Side-chain replacements in a minibinder against a bacterial TonB family protein

The target, a bacterial TonB family protein, has the sequence: MRGGLNNRGPAASGGSGKAARSREEIELIFDRNKGRIYSLYACALRDNAELQGKLVLEFTIAPSGEVTMCRVVSSELKDPDLERKIIALVRLFRFDPKDVDSVTTTKPIDFFPA

The starting binder, our first reference, is: MSDEELLERVERRLEFNMKVIDELIEEADEFRRDGDEKQAEITQRKLYVMVDQYFDLYNLKEELERRIKQ

Predicted structure:
């Protein structure tokens, strides 16, 4: 004997919305540019031998692939000239144009003398 | 020319290139504030070239320093 109605409301299952630019792509572009980032750090290190620490950037990538904003969220470097140069370099990154939403995210970068 | 003399020349070029990079960053920021997107894009392309040249010169500097330390 089957009793009762089994009625549940719609369950939101985890279908994704519009595609988002992947973290993996972001990491790839930073990896391709790490030599440039490191050369700027190494230049600053010559003038300040104790320069080291974590830099956290926040930046926005438009669907066009352009970086439309980049700023320092936190910095253990405390070297504004180096930070300004790294910001300028990140603004030069070119991501592939994609039909995705703009994304604002962070990237921590660790700077330590080799 | 000695490796030390060449290193000094490369270091002067690196310093000059970084000054140009600084100037181009400021110029691009000024064009963006003025809404001149065409000139800002032109300036960004120049800046990309100068950063690549800086990186190449930096690698040469590193090689010269290794040779001198031996």
């Amino acid at each position: 004997m089957r009793g009762g109605l089994n009625n549940r409301g719609p369950a939101a299952s985890g279908g994704s919305g519009k595609a988002a630019r992947s973290r993996e792509e972001i990491e790839l572009i930073f990896d391709r540019n790490k030599g440039r980032i490191y050369s700027l750090y190494a230049c600053a290190l010559r003038d300040n031998a104790e320069l080291q620490g974590k830099l956290v950037l926040e930046f926005t990538i438009a669907p066009s692939g352009e970086v439309t904003m980049c700023r320092v969220v936190s910095s253990e470097l405390k070297d504004p000239d180096l930070e300004r140069k790294i910001i300028a370099l990140v603004r030069l990154f070119r991501f592939d144009p994609k039909d995705v939403d703009s994304v604002t995210t962070t990237k921590p970068i660790d700077f330590f003398p080799a | 020319m000695s490796d030390e003399e060449l290193l000094e020349r490369v270091e002067r070029r690196l310093e000059f290139n970084m000054k140009v990079i600084d100037e181009l960053i400021e110029e691009a920021d000024e064009f963006r504030r003025d809404g001149d997107e065409k000139q800002a894009e032109i300036t960004q392309r120049k800046l990309y070239v100068m950063v690549d040249q800086y990186f190449d010169l930096y690698n040469l500097k590193e090689e010269l320093e290794r040779r001198i330390k031996q």

All structures and binding effects here are computed, not measured.

The first mutant combines Y58K and E65I in the binder's second helix. Y58 rests against target S39 and A42, and E65 forms a salt bridge with target R46. In simulations, this mutant is predicted to bind less favorably than the reference and has no reliable pose. Losing the ring, losing the acid or adding positive charge near target R46 could each contribute.

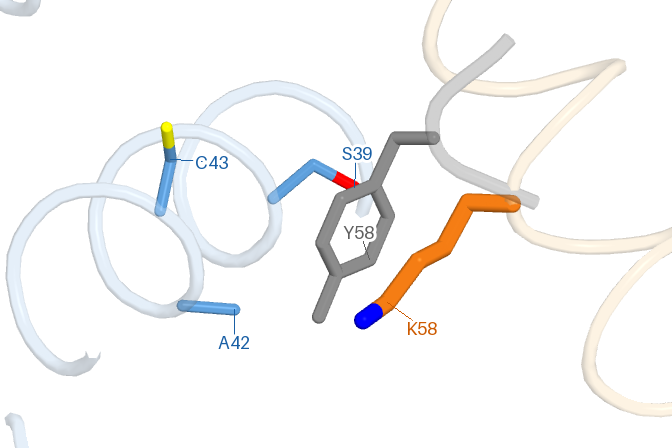
Y58K beside target S39, A42 and C43; close-ups show old side chains in gray, new ones in orange and target residues in blue. Only one of the repeated predictions is pictured each time, with dashes for its possible hydrogen bonds; the discussion ignores those that don't recur across predictions.

Binder Q44 grazes target E66, R91 and L92, while binder Y48 lies against L92. Incorporating Q44D and Y48F is predicted to boost affinity, and this mutant becomes the reference. The binder shifts: F48 meets target R91, D44 makes no lasting contact, and binder I21 and I25 reach target K85. Other contacts lapse, and neither replacement can be credited alone.

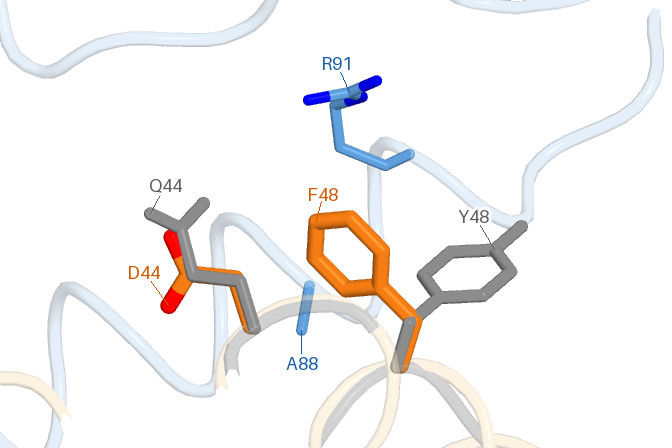
Y48F and Q44D with target A88 and R91.

Consider F55L, which replaces a ring lying against target R36, L40 and L89. It is predicted to hurt binding, and no dependable pose emerges. Leucine is also hydrophobic, so the ring's size or flat shape probably matters.

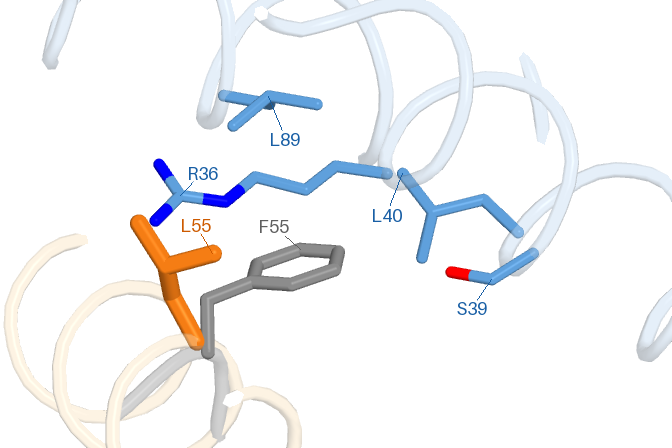
F55L with target R36, S39, L40 and L89.

In the binder's first helix, M18 leans on target K85 and D22 pairs with its charge. The M18I, D22N mutant is a much weaker predicted binder, with an uncertain placement. Asparagine cannot form a salt bridge, and branched isoleucine may fit less well than flexible methionine.

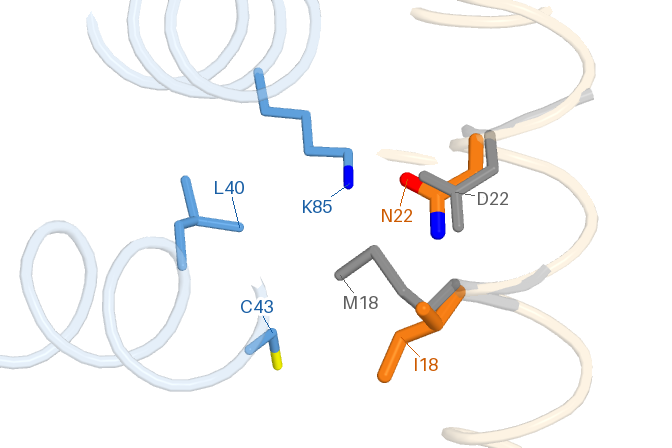
M18I and D22N with target L40, C43 and K85.

The next mutant lengthens that aspartate with D22E and adds V51A, trimming a valine that touches target A88. With both applied, predicted binding is reduced and the pose is unresolved. The charge is preserved, which points to altered reach or lost hydrophobic bulk.

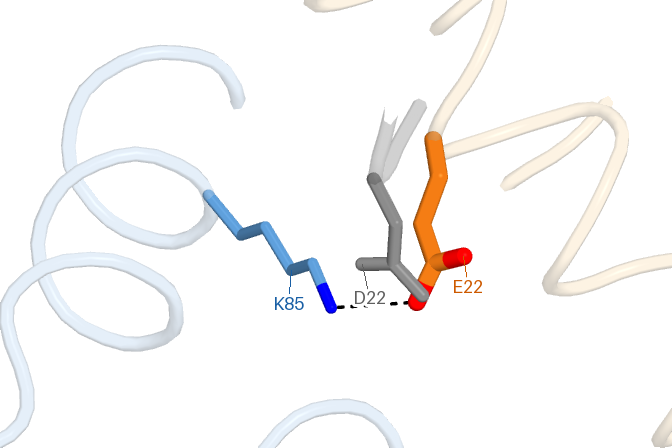
D22E with target K85.

D29E lengthens a first-helix acid that pairs with target R84 but also sits near the negatively charged target D81. In simulations, this mutant is predicted to bind far more favorably and becomes the reference. E29 keeps the salt bridge without the close approach to D81, and binder I25, L47 and V51 gain packing on target A88, L92 and R36, respectively. The extra methylene probably relieves repulsion and lets the helices settle.

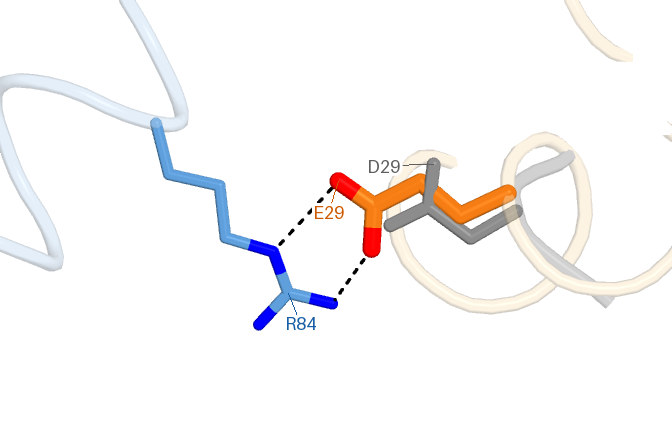
D29E with target R84.

Binder D44 now touches target L92, D52 forms a salt bridge with target R36, and Y54 lies against target S39. Incorporating D44W, D52Q and Y54F is expected to reduce affinity sharply. No trustworthy pose remains to distinguish among added bulk, a lost charge and a missing hydroxyl.

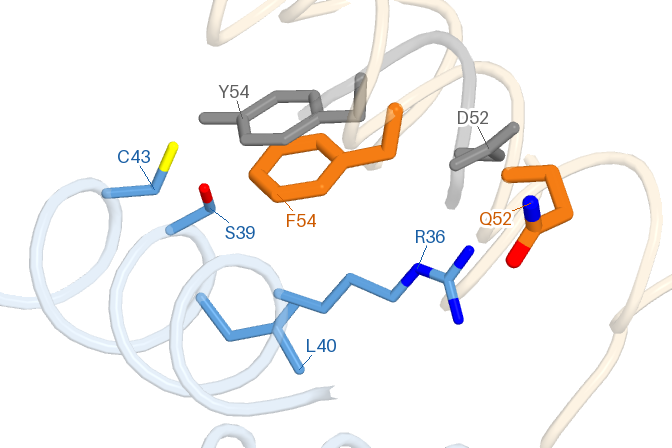
Y54F and D52Q with target R36, S39, L40 and C43.

Now take Y54E, F55M and Y58L, which remove binder rings lying on target S39, on G35 and R36, and on S39 and A42, respectively. Together they are predicted to hurt binding. E54 reaches target C43, while M55 and L58 retain the old partners. Touching the same residues may not substitute for broad aromatic surfaces.

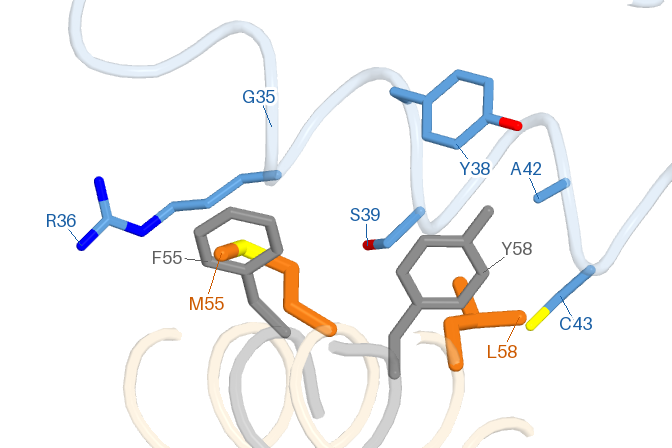
F55M and Y58L with target G35, R36, Y38, S39, A42 and C43.

E26Q neutralizes a binder residue that only brushes target R84, and Y58T shortens the side chain covering target S39 and A42. This mutant is a weaker predicted binder than the reference. Q26 remains peripheral, while T58 loses A42 and scarcely reaches S39, making lost packing the likelier cause.

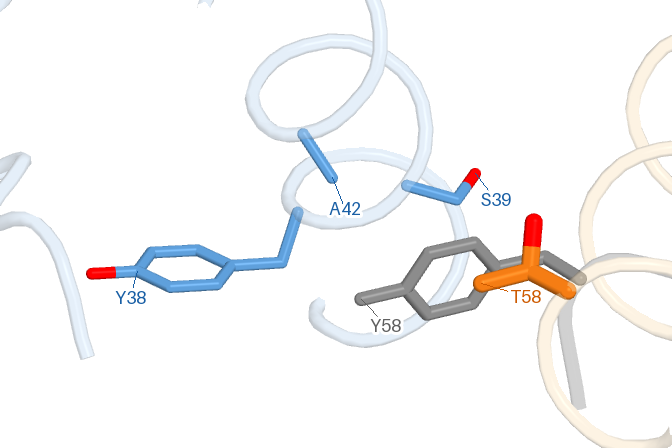
Y58T with target Y38, S39 and A42.

Binder I25 nestles against target R84, K85 and A88, near the salt bridge from binder D22 to K85. With D22E and I25A applied, predicted binding is greatly reduced, and no pose is well defined. Alanine probably leaves a gap, although the longer acid may share responsibility.

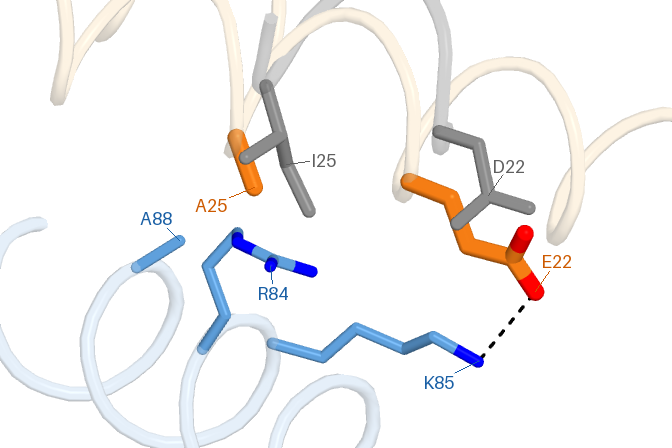
I25A and D22E with target R84, K85 and A88.

E15D shortens a binder acid paired with target R46, and Y58F removes the hydroxyl from the ring over target S39 and A42. In simulations, this mutant is predicted to bind more favorably and becomes the reference. Both residues keep their partners, so the contacts do not explain the gain. They do suggest that position 58 can do without its hydroxyl.

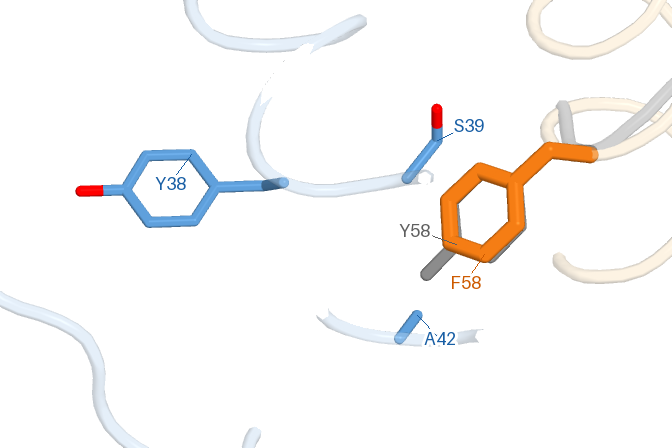
Y58F with target Y38, S39 and A42.

Binder M18 now touches target C43 and K85, and D22 still pairs with K85. Incorporating M18T and D22P is predicted to reduce affinity severely, leaving no credible pose. Threonine offers less hydrophobic surface, while proline removes the charge and may distort the helix.

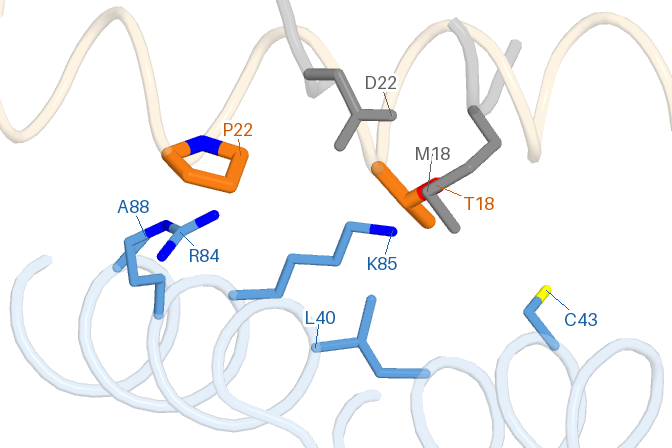
M18T and D22P with target L40, C43, R84, K85 and A88.

Consider I25M, Y54F and F55L together. The original side chains contact target R84, K85 and A88; S39; and G35 and R36, respectively. The combination is predicted to hurt binding greatly, and its placement is unreliable. F55L was unfavorable alone in an earlier reference, but the other replacements may add to the loss.

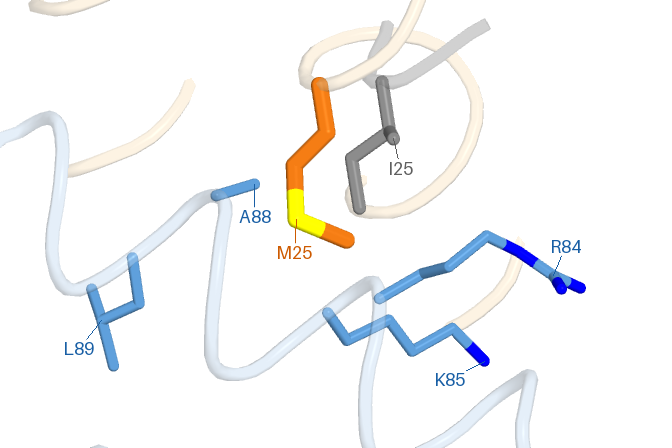
I25M with target R84, K85, A88 and L89.

The next mutant carries D44T, V51L and E62R. Binder D44 touches target L92, V51 touches target R36, and E62 has no lasting partner. The mutant is a stronger predicted binder and becomes the reference. In a shifted pose, L51 contacts target R36, L40 and L89 and makes a backbone hydrogen bond with S39. T44 only skims target L92, and R62 skims target Y38 and A114. Binder E11 and L14 engage target R46, while M18 and I25 lose some packing. Fuller hydrophobic contact at 51 is a plausible cause, though it is not isolated.

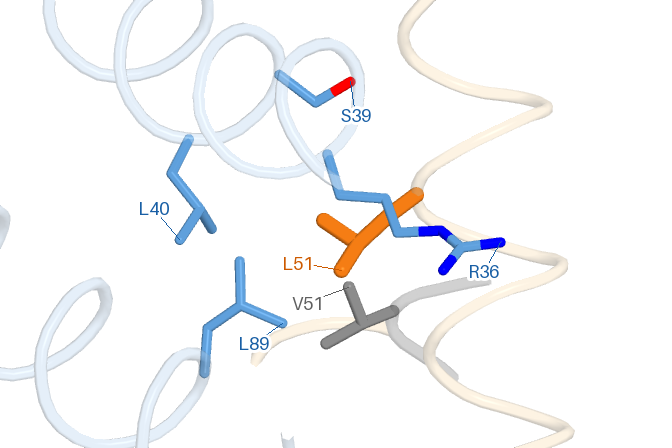
V51L with target R36, S39, L40 and L89.

In this pose, binder M18 touches target C43, and F55 lies against target G35 and Y38. With M18F and F55D applied, predicted binding is greatly reduced. F18 reaches target R46 as well as C43, but binder E11 and L14 lose R46, and D55 loses Y38. The new ring may crowd the arginine, while aspartate poorly replaces an aromatic surface.

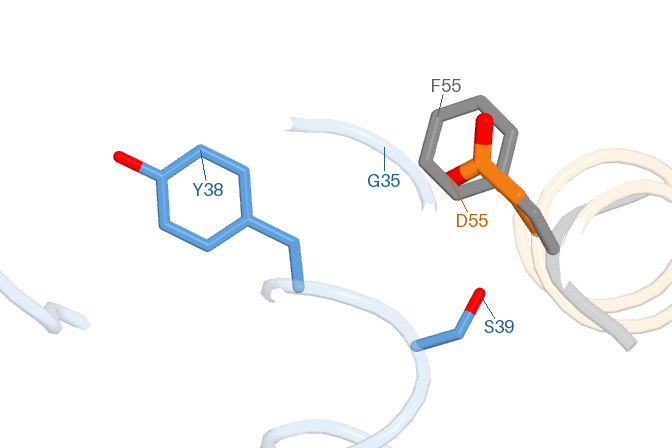
F55D with target G35, Y38 and S39.

Y54L replaces a binder tyrosine that lies against target S39 and C43 and hydrogen-bonds to target R46. In simulations, this mutant is predicted to bind less favorably than the reference. L54 keeps the packing but cannot make that bond, and binder E11 and L14 also lose some of their hold on R46. The tyrosine probably helps position the arginine.

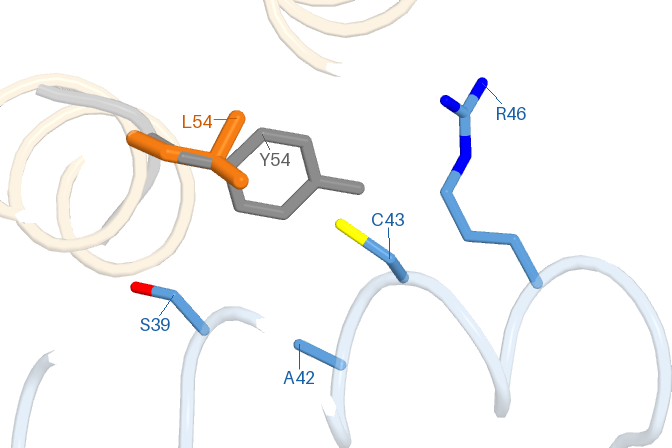
Y54L with target S39, A42, C43 and R46.

The best design carries E15D, D29E, D44T (originally Q44), Y48F, V51L, Y58F and E62R. It has a confidently modelled interface and is predicted to bind far better than the starting binder.

Its sequence is: MSDEELLERVERRLDFNMKVIDELIEEAEEFRRDGDEKQAEITTRKLFVMLDQYFDLFNLKRELERRIKQ

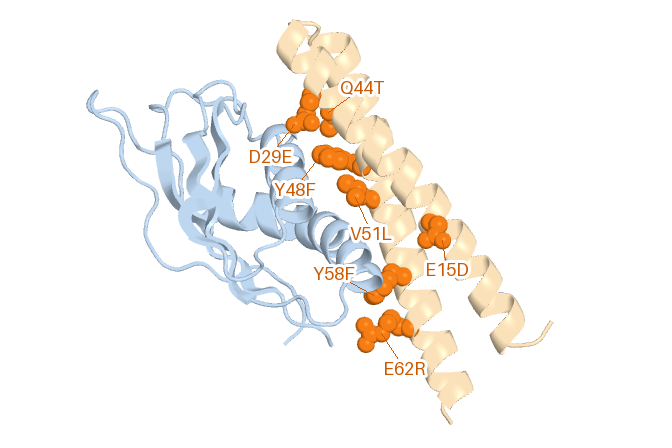
The final complex, with the target in pale blue, the binder in pale orange and side chains that differ from the start as orange spheres.

The predictions favor a hydrophobic face on the binder's second helix: F48 and L51 against target R36 and L89, with L51 also reaching L40, and rings at 54, 55 and 58 along the target helix from G35 to R46. Tyrosine is preferred at 54, and phenylalanine serves at 55 and 58. On the first helix, the favored designs retain M18 and I25 for packing on target C43 and K85.

Binder acids complement the target's positive charges: E11 and D15 meet R46, D22 meets K85, E37 meets R94, and D52 meets R36, while binder R32 pairs with target E66. Glutamate is favored over aspartate at 29, although it finally rests on target A88 instead of pairing with R84. The predictions discourage replacing the rings with nonaromatic residues or crowding like charges. They also argue against shrinking 25 or 51 and altering 18, 22 or 52, though that evidence comes only from combined replacements.